# Side-chain swaps in a minibinder against a toprim domain protein

Target, a toprim domain-containing protein from Bacillaceae: FSVDVGRPNKIHFFESPIDLLSYWSIQETQLQNTRLISMNGLKPKTVAQSYIEARKEGLGIKEMVLAVDNDQGGKEFIDKMNQIVNADLIRVDIPKGAKDWNEELKKNGKSIQPVASRLRNKQTEQELSMNG

Starting minibinder, 94 residues: QNLFSEFDPSKGDAKVEFTVLGRKFTATYKYDEKTKSRVLIISDENGNSFTETIPKEKKTISRTEAKNAVKLFIMSVRDDEEELIPILNDQFSV

Folding the sequences together gives this model.
């Protein structure tokens, strides 16, 4: 599950589609030039595959943003990824006020916003068919 | 030993062959006369490959960028991350 916002020069990684959509709803127009990817879990192989695919597309990826849950599993995943690649390629952006991005969104009094005009994945479109 | 010490795209054409956990990999950086551009080619003996044409405005890639591509290619084609991580950290560090 992935969504492009503009022409990507970075990739954001999330544990779930709901976390991805919650992060995007929090950031709104502040989020630019990125590929948002749900790993559906904590998967170093998915990070590696996504980076290689973006390079194959000719995208000049400057950083990979680990936007995982603020819990022990997320911390261990961040530590693991930092052992694989140089720190200048990795940035960490985890929810500071909640365990995950969906709870962070709810703390801000918001719900996931429809993104029909920017959908790259029919699964996203189905999940977001709220018409609200 | 740092097997990637001999692979430095900033110095021009380069090629290295190496083995990680019993699988052979090749990384090649060369000038392609047809496109008039540098290309980075990374492959394994199992038929997996990655090729990137370097944009003309960039002219080359850094050694760090090349190392990241090799490490992440290896991670992308294998399932044994717990065994891979210490090896990649040791063999491809600067």
């Amino acid at each position: 599950f992935s969504v492009d916002v503009g022409r990507p020069n970075k990739i954001h990684f999330f544990e779930s589609p709901i976390d991805l959509l919650s992060y995007w709803s929090i950031q709104e127009t502040q989020l630019q030039n990125t590929r948002l990817i749900s790993m559906n879990g904590l998967k170093p192989k998915t990070v590696a595959q996504s980076y290689i695919e973006a390079r194959k597309e000719g995208l000049g990826i400057k950083e990979m943003v680990l936007a995982v849950d603020n819990d022990q599993g997320g911390k261990e995943f961040i530590d693991k990824m930092n052992q694989i690649v140089n720190a200048d390629l990795i940035r960490v952006d985890i929810p500071k006020g909640a365990k995950d991005w969906n709870e962070e969104l709810k703390k801000n009094g918001k719900s996931i916003q429809p993104v029909a005009s920017r959908l790259r994945n029919k699964q996203t479109e189905q999940e977001l068919s709220m018409n609200g | 030993q740092n097997l990637f010490s001999e692979f430095d795209p900033s110095k021009g054409d380069a090629k290295v062959e190496f083995t990680v956990l019993g699988r052979k990999f090749t990384a090649t950086y060369k000038y392609d006369e047809k496109t008039k551009s540098r290309v980075l080619i990374i492959s394994d003996e199992n038929g997996n490959s990655f090729t990137e044409t370097i944009p003309k405005e960039k002219k080359t890639i850094s050694r760090t960028e090349a190392k990241n591509a090799v490490k992440l290619f290896i991670m992308s084609v294998r399932d044994d991350e717990e065994e891979l991580i210490p090896i990649l950290n040791d063999q491809f560090s600067v």

The target site is largely helical, with Pro44 to Lys56 on one side and Lys80 to Leu89 on the other. The binder covers it with its first helix, flanked by its fourth strand and second helix. Every structure and outcome here is computed, and none is measured.

Each step swaps binder residues in the current lead, initially the starting design, and is compared with it. Swaps carry forward only where stated.

## 1. T64S+L72M

In the binder's first helix, Thr64 touches target Asn86, and Leu72 rests against target Ala48, Tyr51 and Val85. The pair ranks about level with the start. Ser64 hydrogen-bonds to Asn86 and Met72 adds target Ile52 and Ile84, but binder Asn68 leaves target Leu89 and binder Lys71 stops resting on Ile84. Gains and losses may cancel.

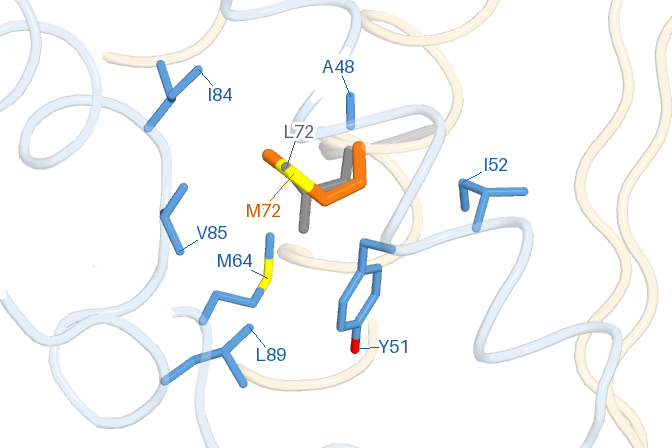
L72M near target Ala48, Tyr51 and Ile52, with the old side chain gray, the new one orange and target residues blue. The close-ups each come from a single predicted structure, whose polar contacts are dashed; some don't hold up in repeat predictions, and the text doesn't count them.

## 2. K71E+I85R

Binder Lys71 lies against target Ile84 and hydrogen-bonds to its backbone, while Ile85, in the second helix, contacts target Lys80, Gln83 and Ile84. Predicted binding is weaker. Glu71 only grazes target Asn86, and Arg85 loses Lys80. Glutamate cannot donate lysine's hydrogen bond and arginine may repel Lys80, so either could be responsible.

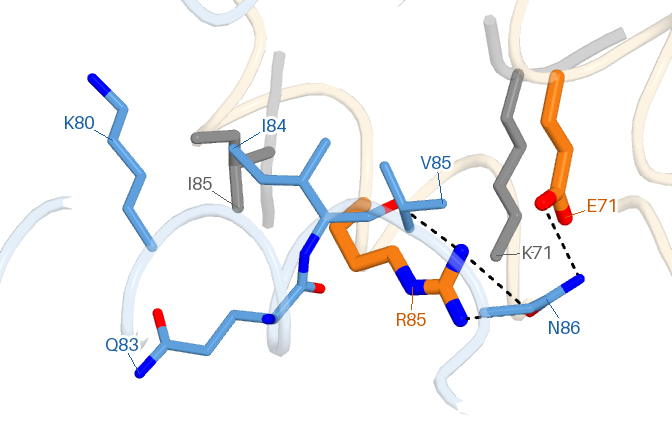
K71E and I85R beside target Lys80, Gln83, Ile84 and Asn86.

## 3. L72M

Binder Leu72, against target Ala48, Tyr51 and Val85, is now swapped alone. The result is a predicted gain and becomes the current lead. Met72 trades Val85 for target Ile52, and binder Asn68 meets Tyr51. Flexible, unbranched methionine probably fits this hydrophobic patch better, and T64S may have masked that in step 1.

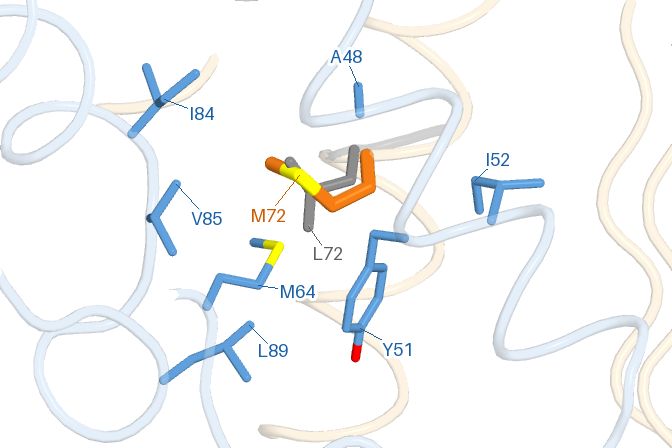
L72M among target Ala48, Tyr51, Ile52 and Val85.

## 4. E65W+M75F

In the first helix, Glu65 makes a backbone hydrogen bond to target Arg55, and Met75 touches target Pro44 and Ile84. This variant ranks better and takes over as the current lead. Trp65 keeps the bond and lies against Arg55 and target Gly60, while Phe75 retains only Ile84. Binder Asn68 and Lys71 gain hydrogen bonds to target Asn86. A broad ring suits an arginine neighbour, though neither swap is isolated here.

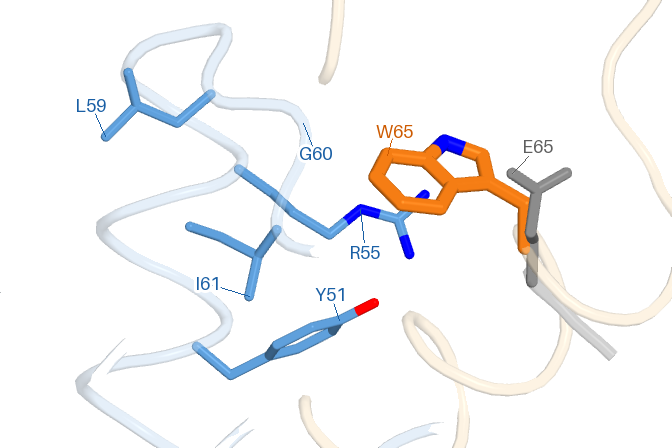
E65W beside target Arg55 and Gly60.

## 5. F75L

Binder Phe75 leans on target Ile84. With leucine, predicted binding is essentially unchanged. Leu75 also reaches target Pro44 and Ala48, but binder Lys71 loses its bond to target Asn86. The position seems to need no aromatic ring, although Phe75 stays in the current lead.

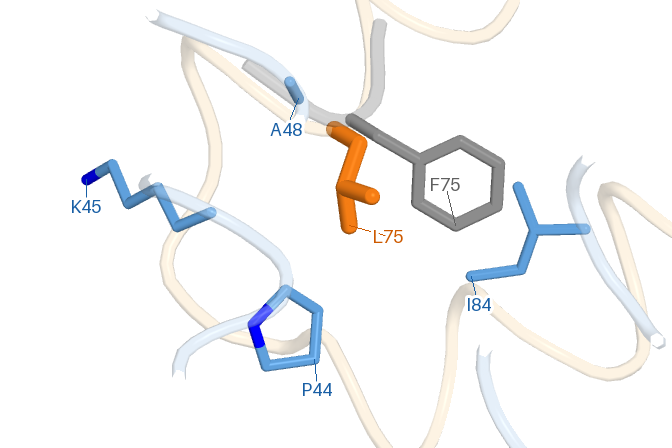
F75L near target Pro44, Ala48 and Ile84.

## 6. M72A+E82Y

In the current lead, Met72 spans target Ala48, Tyr51, Ile52, Ile84 and Val85, and second-helix Glu82 forms a salt bridge with target Lys80. The pair scores far below it. Ala72 no longer reaches Ile84 or Val85, and Tyr82 merely brushes Lys80. Both an underfilled patch and a lost charge pair are plausible causes.

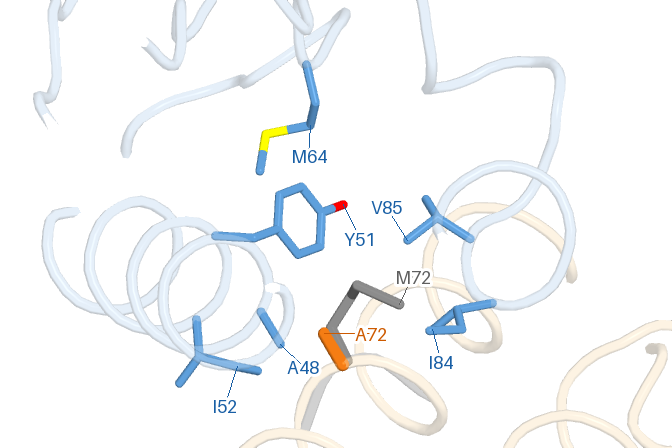
M72A among target Ala48, Tyr51, Ile52, Ile84 and Val85.

## 7. E52L+D79K

Binder Glu52, on the fourth strand, forms a salt bridge with target Arg55, as loop residue Asp79 does with target Lys45. The predicted loss is large. No reliable placement of the binder emerges, so new contacts are unknown. Both acids are gone and a lysine may now face Lys45, which probably spoils the charge match.

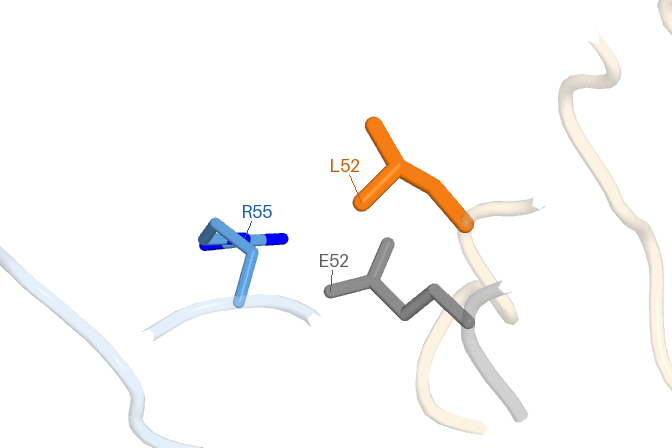
E52L beside target Arg55.

## 8. W65E+M72L

Binder Trp65 covers target Arg55 and Gly60, and Met72 fills the hydrophobic patch. Restoring both starting residues ranks worse. Glu65 keeps only the backbone bond, Leu72 touches just target Ala48 and Tyr51, and the bonds to target Asn86 disappear. Phe75 alone evidently cannot sustain the earlier gains.

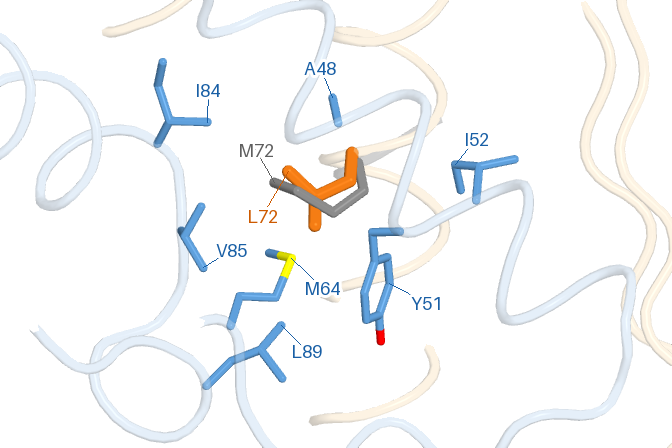
M72L near target Ala48, Tyr51 and Ile52.

## 9. L40H

Binder Leu40, on the third strand, has only marginal contact with target Arg55. Histidine is predicted to weaken binding sharply, and the complex cannot be modelled with confidence. So slight a contact does not explain this. Leucine may instead support the binder's own fold.

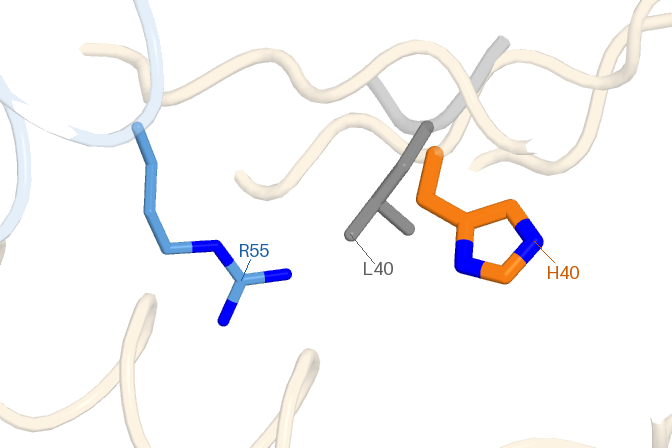
L40H near target Arg55, with the variant laid onto the earlier design's pose.

## 10. F73L

First-helix Phe73 just grazes target Ile52. The leucine variant ranks far worse, with no dependable binding arrangement. Target contacts offer little explanation, but the smaller side chain might leave a gap behind the binding helix.

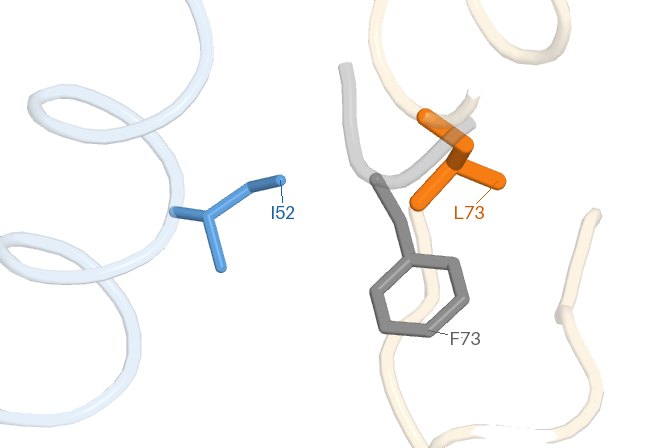
F73L near target Ile52.

## 11. A69E

Ala69, in the first helix, sits at the edge of contact with target Tyr51, Ile52 and Arg55. Predicted binding is much weaker. Glu69 hydrogen-bonds to Tyr51, but the binder shifts and Trp65 leaves target Arg55 and Gly60. There is probably too little room for a longer side chain.

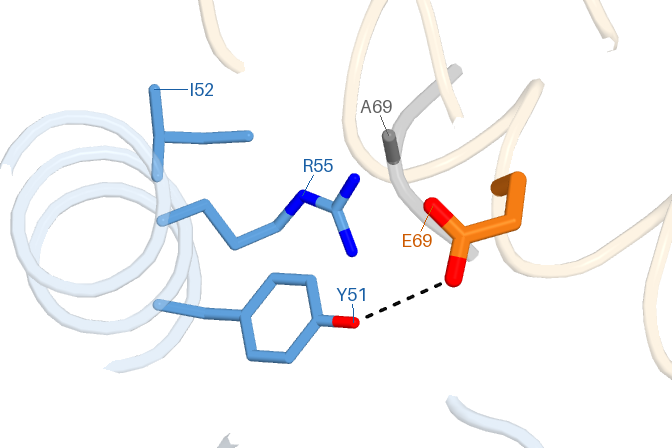
A69E beside target Tyr51, Ile52 and Arg55.

## 12. E52Y

Binder Glu52 pairs with the positive charge of target Arg55. Tyrosine brings a large predicted loss. It rests against target Tyr51 and Arg55, but the salt bridge is gone and binder Trp65 loses Arg55 and Gly60. Together with step 7, this suggests that nonpolar contact cannot replace the acid.

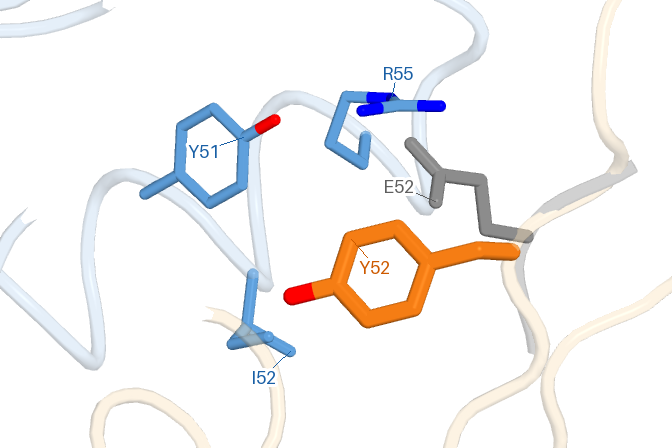
E52Y near target Tyr51 and Arg55, with the old binder laid onto the new pose.

## 13. A69Y+E81D

Binder Ala69 lightly touches target Tyr51, Ile52 and Arg55, while second-helix Glu81 forms a salt bridge with target Lys80 and contacts Ile84. The variant scores far below the current lead. Tyr69 contacts and hydrogen-bonds to Tyr51, binder Trp65 moves from Arg55 to target Asn86, and Asp81 loses the bridge. Crowding at 69 would fit step 11, though the shorter acid may contribute.

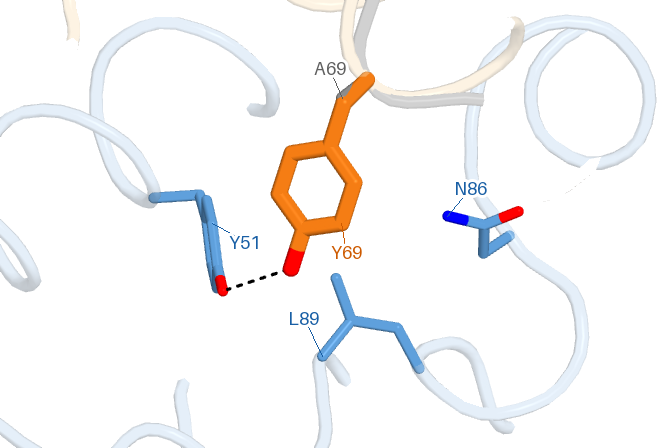
A69Y near target Tyr51, Asn86 and Leu89, with the old binder laid onto the new pose.

## 14. L40K

Binder Leu40 lies at the fringe of target Arg55. Lysine ranks far worse, and the binder's position is again uncertain. Repulsion from Arg55 is possible, but the loss of a hydrophobic support would account for histidine as well.

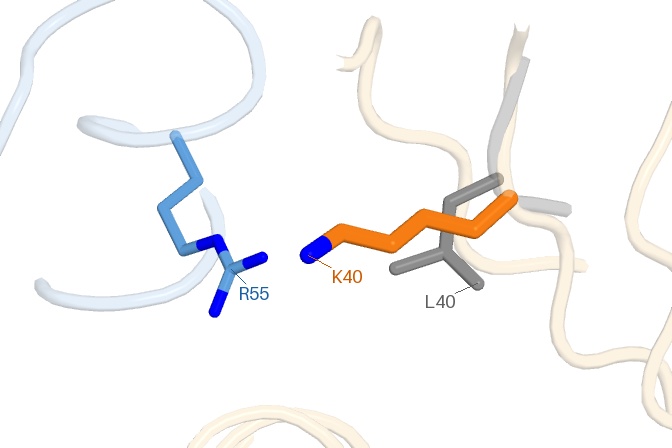
L40K near target Arg55, with the variant laid onto the earlier design's pose.

## 15. M72I

Binder Met72 stretches from target Ala48, Tyr51 and Ile52 across to Ile84 and Val85. Isoleucine is predicted to weaken binding. It misses Ile84, and binder Trp65 comes away from target Arg55 and Gly60. As with leucine, a shorter, branched side chain seems to fit less well.

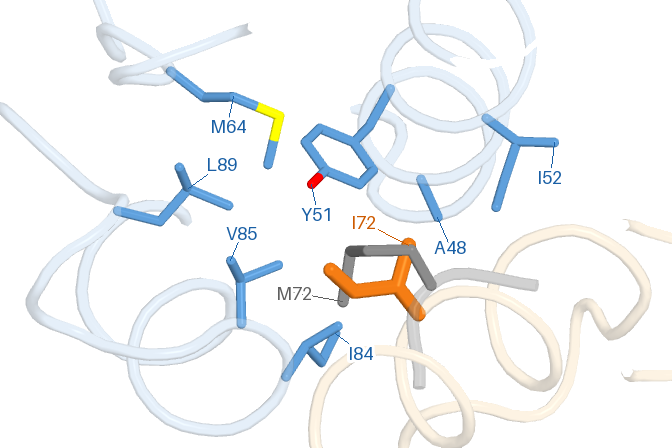
M72I among target Ala48, Tyr51, Ile52, Ile84 and Val85.

## 16. F50S

Phe50, on the binder's fourth strand, lies across target Ile52, Arg55 and Lys56. With serine, predicted binding is far weaker. Only the Lys56 contact survives, and binder Trp65 loses its bond to Arg55 and its contact with target Gly60. Serine is probably too small and polar to cover this surface.

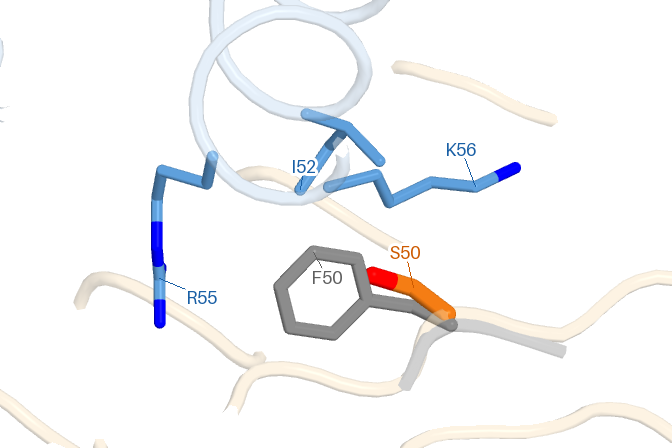
F50S beside target Ile52, Arg55 and Lys56.

## 17. R78S+I85Q

Binder loop residue Arg78 skims target Lys45, and binder Ile85 sits against target Gln83 and Ile84. The pair ranks worse. Ser78 makes a backbone hydrogen bond to Lys45, but Gln85 finds no lasting partner, and the binder shifts, taking Trp65 off target Arg55. Losing a hydrophobic residue at 85 may matter, as in step 2, though neither step isolates it.

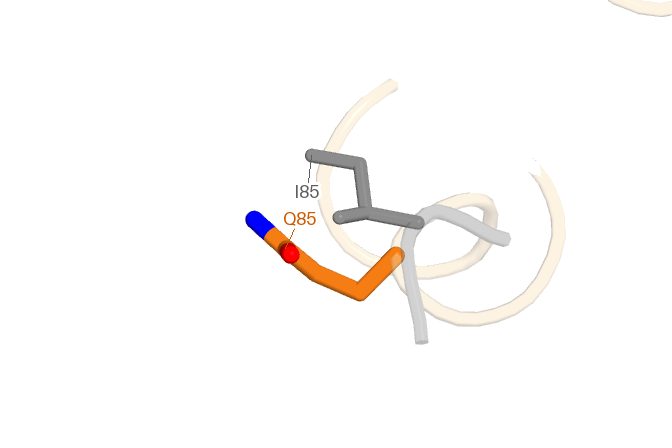
I85Q with the old binder laid onto the new pose and no target residue close enough to draw.

## 18. F75H+D79T

Binder Phe75 contacts target Ile84, and Asp79 forms its salt bridge with target Lys45. The outcome is a predicted loss. His75 still touches Ile84, but Thr79 hardly reaches Lys45. The missing bridge is a likely cause, and a more polar ring against isoleucine may add to it.

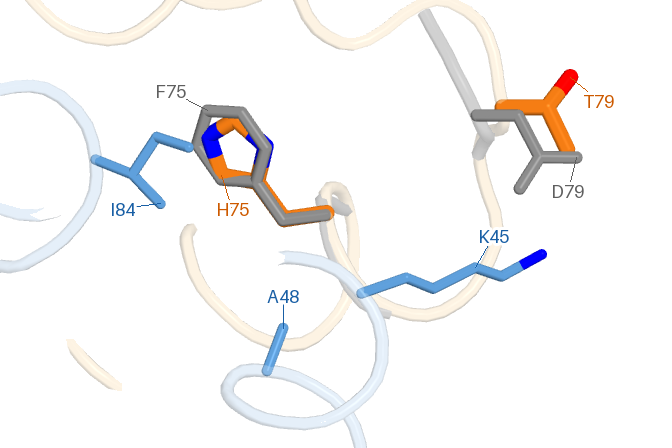
F75H and D79T near target Lys45, Ala48 and Ile84.

## The best design

The lead from step 4, carrying E65W+L72M+M75F, is the best overall. It ranks far better than the start, and its interface is predicted with confidence.

Final sequence: QNLFSEFDPSKGDAKVEFTVLGRKFTATYKYDEKTKSRVLIISDENGNSFTETIPKEKKTISRTWAKNAVKMFIFSVRDDEEELIPILNDQFSV

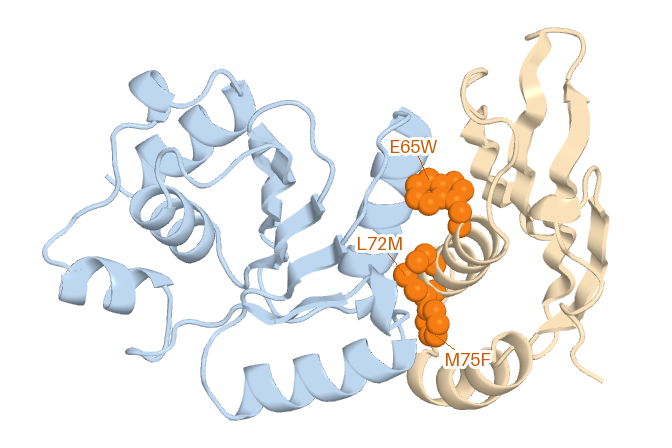
The final complex, with the target pale blue, the binder pale orange and side chains that differ from the start as orange spheres.

## What this target wants

The predictions favor a flexible hydrophobic side chain at binder position 72, with methionine ahead of leucine and isoleucine on the patch around target Ala48, Tyr51 and Ile52. Around target Arg55 they favor a large ring at 50, an acid at 52 and probably tryptophan at 65, whose contacts vanish in many poorer variants. Position 75 takes phenylalanine or leucine about equally well.

Evidence from paired swaps, which is less certain, supports Asp79 facing target Lys45, Glu81 and Glu82 facing target Lys80, and Lys71 and hydrophobic Ile85 beside target Ile84.

The predictions argue against enlarging binder Ala69, making Leu40 polar or shrinking Phe73, even though these residues scarcely touch the target. A new hydrogen bond appears to be a poor trade when it displaces the binder from Arg55.